# Substitutions in a minibinder against restriction endonuclease subunit S

The target was restriction endonuclease subunit S.

Target sequence: MVEWQSVRLGTVVSTNQSTYSIKENWQFVNYLDTGNITMNRIDKIQYINTLMDKLPSRARRKVKLNSIIYSTVRPNQLHYGMIKEQPENFLVSTGFVVIDVNSEKAVPDYLYYVLTQKEITEQLQAIAEQSVSAYPSLKPSDIENLEVLLPDIDTQKGIVAVLHAIDEKIKQNIEINNNLAA

Starting binder: MSLVDKIEETANEIKMAPDMEEEKKLFKKLLKQVEELYEEVKDEDDEKLKKLLKLAIELFKMGIASKKEDDEYEELGHQIDDFSEDIVAQARKR

Predicted structure:
Amino acid sequence: MVEWQSVRLGTVVSTNQSTYSIKENWQFVNYLDTGNITMNRIDKIQYINTLMDKLPSRARRKVKLNSIIYSTVRPNQLHYGMIKEQPENFLVSTGFVVIDVNSEKAVPDYLYYVLTQKEITEQLQAIAEQSVSAYPSLKPSDIENLEVLLPDIDTQKGIVAVLHAIDEKIKQNIEINNNLAA
Amino acid sequence: MSLVDKIEETANEIKMAPDMEEEKKLFKKLLKQVEELYEEVKDEDDEKLKKLLKLAIELFKMGIASKKEDDEYEELGHQIDDFSEDIVAQARKR
Repeated sequence: MVEWQSVRLGTVVSTNQSTYSIKENWQFVNYLDTGNITMNRIDKIQYINTLMDKLPSRARRKVKLNSIIYSTVRPNQLHYGMIKEQPENFLVSTGFVVIDVNSEKAVPDYLYYVLTQKEITEQLQAIAEQSVSAYPSLKPSDIENLEVLLPDIDTQKGIVAVLHAIDEKIKQNIEINNNLAA
Repeated sequence: MSLVDKIEETANEIKMAPDMEEEKKLFKKLLKQVEELYEEVKDEDDEKLKKLLKLAIELFKMGIASKKEDDEYEELGHQIDDFSEDIVAQARKR
């Protein structure tokens, strides 16, 4: 049996790896601000025609497939998600940390479940509250310095499969209850 | 347009600001609007709103005073956004 190891998250992820430069001169941008995602549910992506309007200075973070995005302000507000698809010319706010998982070392969906656990969210909130500012905030290093329990890749995949199945069961029960209430 | 509606509009403009010069101009506008709201409600019983407004005034002053090169500046801008949302939500409960 392969033992679970406590590892520093920064050994299996990289943060904020890709930044949009104004010199790229995209003619439009699809922009996600931190307030428009909660627990992986996107409320609105803003379309910005850069020929007509100036691009917000905060629209700078690029993402990849399986990027985890996590708001740096008030972690307990749960403004995080995971990128499974993206529109063309997509940028997210500098208010997110973009977390890219080294897929040879960890399963991205597994780390998403770890990072979004209540216990981890509370730990990040407590770290943010050590800031001298009025509101809690995180730095990328605060996420990178988390200690996480990491089993082998096959075990991570097995855990993800179970958690995905539970999430699908919960979705089905919500739909059944909503239909009964209708 | 109510003062709370104006605060919300200014906060949304801050999120869309293209540079620090425009952002700080909007911080100053937002500070003035929040100070005006504080004067409207200072004698009311809503202690949560009054506390939010006092804290926001200090936070917005910090944002106005911060330098562009500071990591703290970007962090303060995002905190100002969050605080403005709290103010609007609390004030609309009245």

All structures and binding outcomes described here were predicted by computer, and none was measured.

## Candidate 1: G77M

Binder G77, in helix 4, hydrogen-bonded through its backbone to target R58. The binder with G77M was predicted to underperform the starting design. It could not be placed reliably on the target, perhaps because the close approach to R58 left no room for a long side chain.

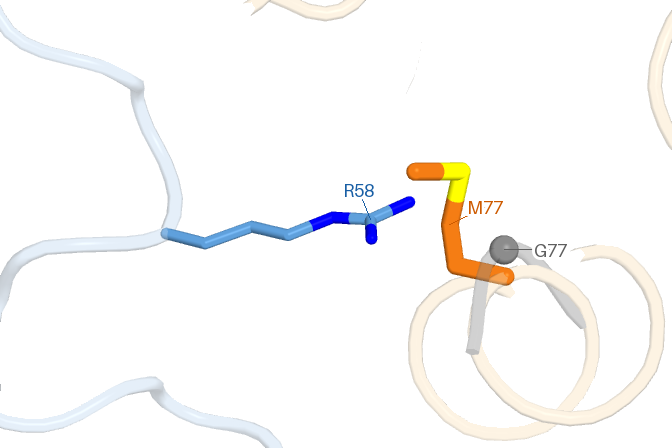
G77M overlaid on the earlier pose near target R58, with the old residue gray, the new one orange and the target blue. Each close-up shows one of several predicted models, with close polar atoms joined by dashes; the text goes by what most predictions agree on, which may be fewer bonds.

## Candidate 2: H78N

Binder H78, also in helix 4, lay against target R58, T94 and G95, hydrogen-bonding to T94 and the G95 backbone. The model suggested that H78N lowered affinity. No dependable binding arrangement emerged. Asparagine can form hydrogen bonds, but probably lacked the reach and packing surface of the ring.

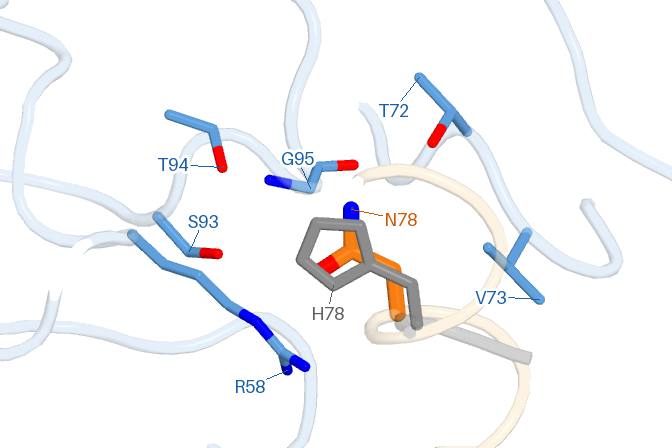
H78N among target R58, T72, V73, S93, T94 and G95.

## Candidate 3: K15L

In binder helix 1, K15 only grazed target D33, P56 and R58. Predicted affinity following K15L turned out far lower. The binder's placement became uncertain. Despite its light contact, lysine may have supplied a useful positive charge near D33.

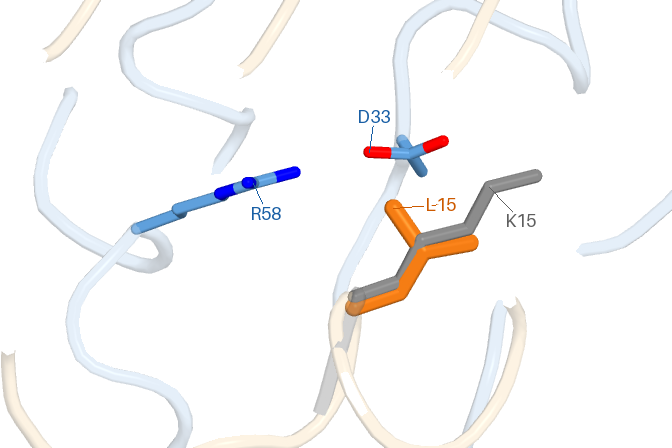
K15L overlaid on the earlier pose, beside target D33 and R58.

## Candidate 4: Q79I

Binder Q79, in helix 4, hydrogen-bonded to target S133 and the backbone of Y135, and also rested against Y135. The Q79I variant was expected to bind about as tightly as the starting design, which was retained. Isoleucine packed against target V73, Y135 and S137, so nonpolar contact apparently offset the lost hydrogen bonds.

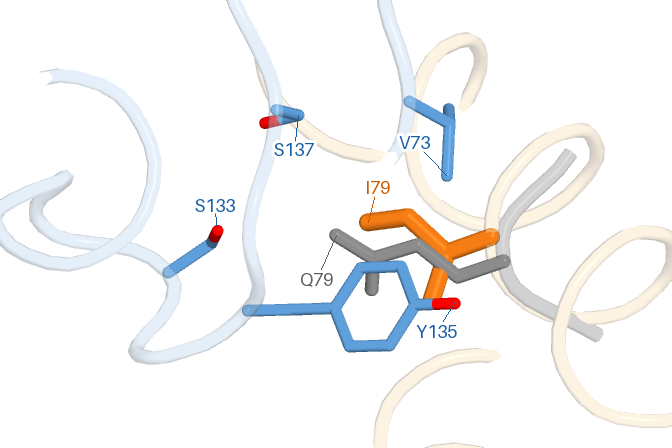
Q79I with target V73, S133, Y135 and S137.

## Candidate 5: K15V

This substitution again replaced the helix 1 lysine that skirted target D33, P56 and R58. With K15V swapped in, the design ended up a weaker binder in the model. Like leucine, valine gave no trustworthy complex, suggesting that the position suited a charged, flexible side chain more than a hydrophobic one.

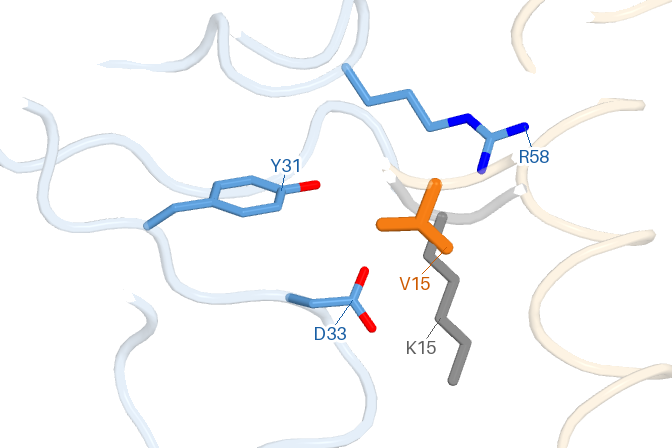
K15V near target Y31, D33 and R58.

## Candidate 6: P18D

Binder P18, in the loop after helix 1, rested against target K54. The binder with P18D was predicted to fall far short of the starting design. Although aspartate could in principle pair with lysine, no reliable placement was found. Proline's rigidity may have held the loop in shape.

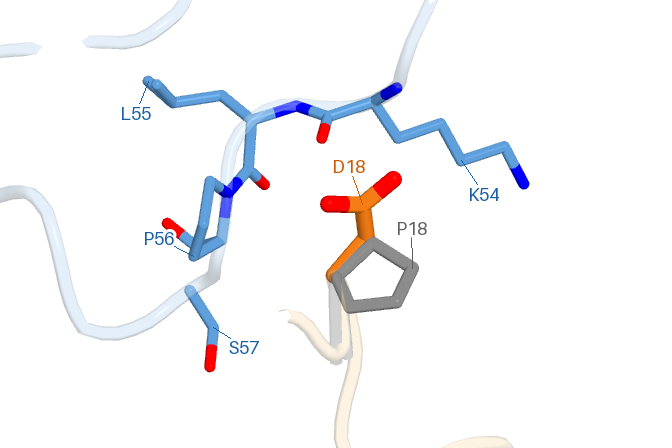
P18D overlaid on the earlier pose, alongside target K54, L55, P56 and S57.

## Candidate 7: P18Q

Here neutral glutamine replaced the same loop proline beside target K54. The model suggested that P18Q left affinity lower than before. The binding geometry was again unresolved, so the loss of proline, more than charge alone, probably linked the two results.

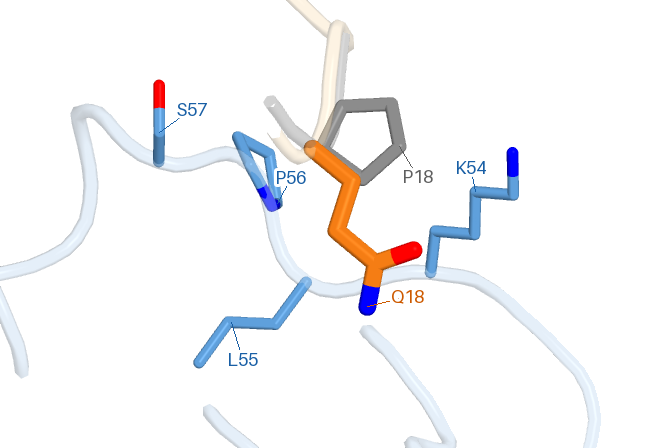
P18Q alongside target K54, L55, P56 and S57.

## Candidate 8: E75Q

Binder E75, in helix 4, touched target S137 and hydrogen-bonded to it. Computed affinity following E75Q turned out higher, and the substitution was carried forward. Glutamine stayed against S137 but hydrogen-bonded to target T72 instead. An amide can donate hydrogen bonds and is easier to bury than a carboxylate, which may have suited these uncharged neighbors.

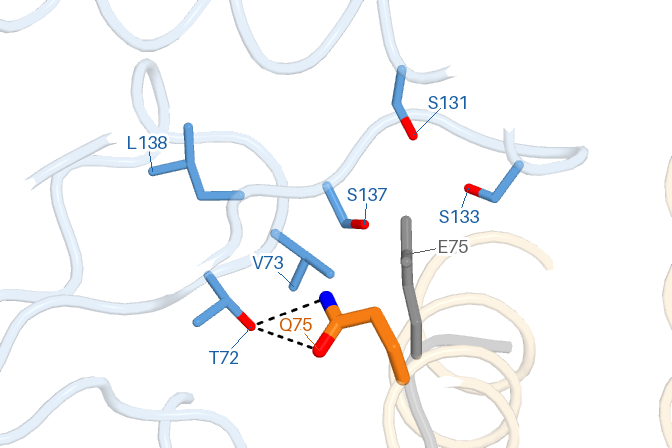
E75Q among target T72, V73, S131, S133, S137 and L138.

## Candidate 9: E69S

Binder E69, in the loop before helix 4, made only glancing contact with target S57. The E69S variant was expected to bind more weakly than the best design so far, now the E75Q binder. Serine had no persistent target partner, and so small a contact change did not explain the decline.

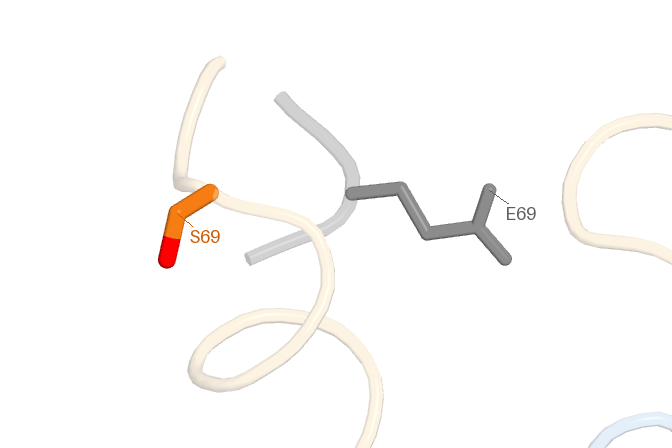
E69S with the earlier binder overlaid on the new pose and no target residue close enough to draw.

## Candidate 10: A17T

Binder A17, in the loop after helix 1, used its backbone to hydrogen-bond with target S57. Swapping in A17T produced a weaker predicted binder. The backbone-to-backbone bond survived, but the other bonding to S57 disappeared. Branched threonine may have nudged the loop out of position.

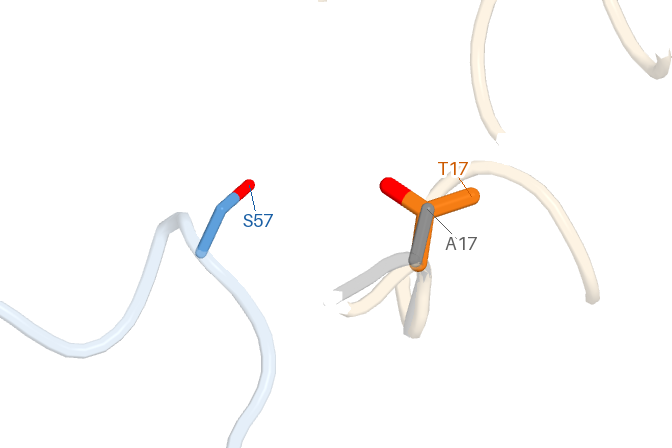
A17T next to target S57.

## Candidate 11: M16F

In the best design so far, M16 of binder helix 1 leaned on target P56. The binder with M16F was predicted to underperform that design by a wide margin. Phenylalanine touched target Q46 as well as P56, so the contacts alone did not account for the drop. A rigid ring possibly fitted less comfortably than flexible methionine.

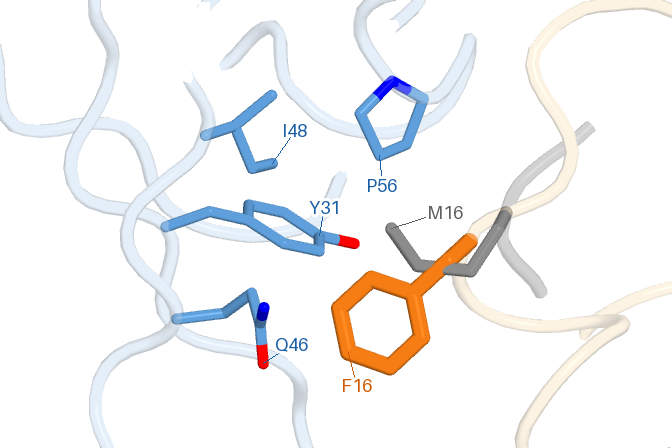
M16F with target Y31, Q46, I48 and P56.

## Candidate 12: D82A

Binder D82, in helix 4, sat against target V73 and R74 and formed a salt bridge with R74. The model suggested that D82A left affinity far higher, and it joined E75Q in the best design so far. Alanine gave up the salt bridge and packed against target Y135. Stripping water from aspartate may have cost more than the ion pair repaid.

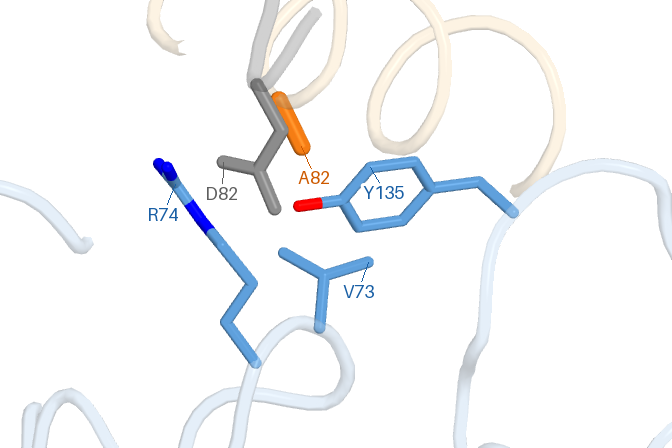
D82A beside target V73, R74 and Y135.

## Candidate 13: I14E

Binder I14, in helix 1, just brushed target R58. Modelled affinity following I14E turned out lower than that of E75Q+D82A. Yet glutamate formed a salt bridge with R58, and binder M16 gained contact with target I48. These gains did not explain the result, though isoleucine may have supported the binder's own fold.

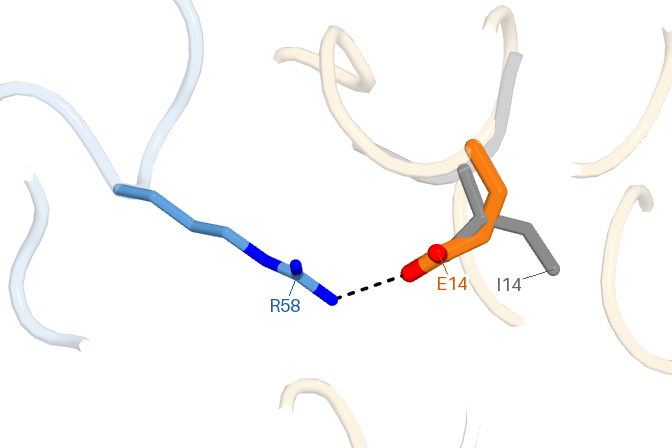
I14E near target R58.

## Candidate 14: F83V

Binder F83, in helix 4, lay against target A134 and Y135. The F83V variant was expected to bind more tightly than the best design so far, and the substitution was kept. Valine retained contact with Y135, while binder L55 and L59 in helix 3 now reached that tyrosine too. Removing the bulky ring probably let helix 3 approach.

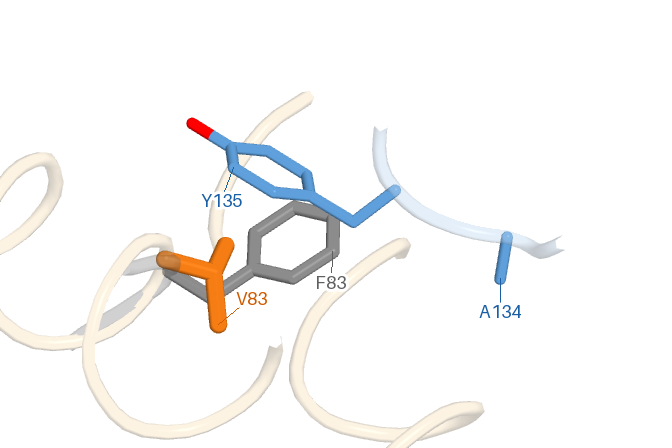
F83V with target A134 and Y135.

## Candidate 15: E58V

Binder E58, in helix 3, had no lasting contact with the target. With E58V swapped into E75Q+D82A+F83V, predicted binding ended up weaker. Valine did not engage the target either, so any cause was presumably indirect, such as its poorer fit to a helix.

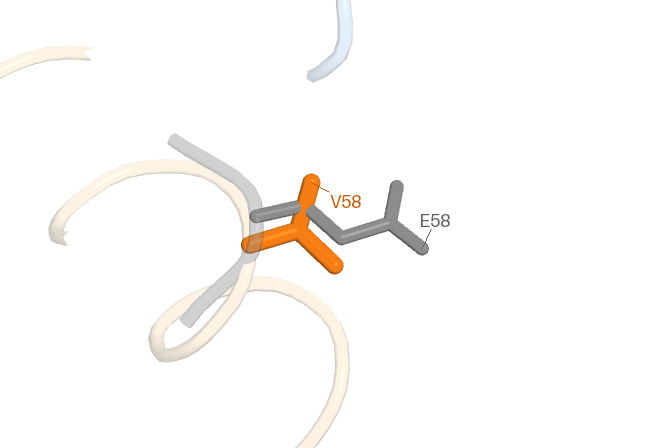
E58V, with no target residue near enough to draw.

## Candidate 16: D86I

Binder D86, in helix 4, formed a salt bridge with target R74 and a hydrogen bond with target Y135. The binder with D86I was predicted to trail the best design so far. Isoleucine merely packed against R74. Elsewhere, binder M62 gained contact with target A134, and binder Q79 stopped packing against target S137. The new packing seemingly could not replace the polar bonds.

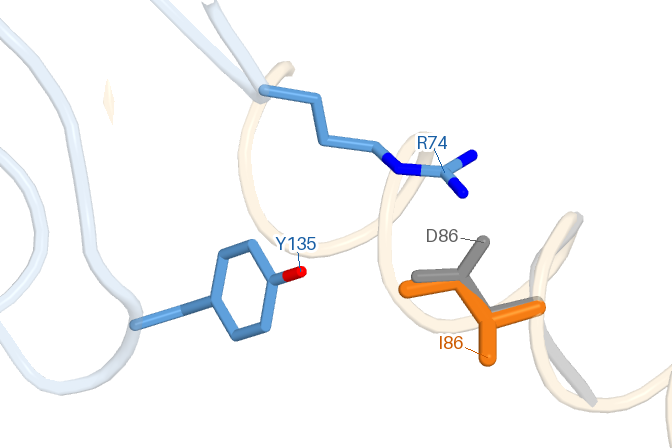
D86I beside target R74 and Y135.

## The overall best design

The best design was E75Q+D82A+F83V, with a confidently modelled interface and far better predicted binding than the start.

Final binder: MSLVDKIEETANEIKMAPDMEEEKKLFKKLLKQVEELYEEVKDEDDEKLKKLLKLAIELFKMGIASKKEDDEYEQLGHQIDAVSEDIVAQARKR

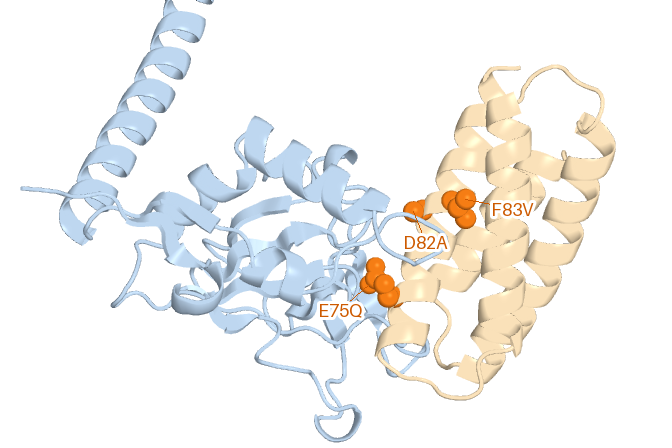
The final complex, with the target pale blue, the binder pale orange and the substituted side chains as orange spheres.

## What this target wants from a binder

The predictions favored an interface carried mainly by binder helix 4. Glycine was preferred at 77, beside target R58, and histidine at 78, against target T94 and G95. Binder E74 also hydrogen-bonded to T94. A neutral amide suited position 75, while 79 accepted glutamine or isoleucine.

Around target Y135, the predictions favored small nonpolar side chains at binder positions 82 and 83, joined by binder L55 and L59. Acidic residues served elsewhere: binder E23 and D81 paired with target R58, and binder E85 and D86 with target R74, although only D86 among these was varied.

A second patch, binder M16, A17 and P18, met target Q46, K54, P56 and S57. There the predictions favored flexible methionine, small alanine and rigid proline, with lysine retained at 15.

The binder changes to avoid, on these predictions, were added bulk at 16, 17 or 77, loss of the ring at 18 or 78, and hydrophobic replacements at 15 or 86. Binder I14, E58 and E69 were worth keeping despite little or no target contact. A salt bridge alone was a poor guide, since an acid was favored at 86 but disfavored at 14 and 82.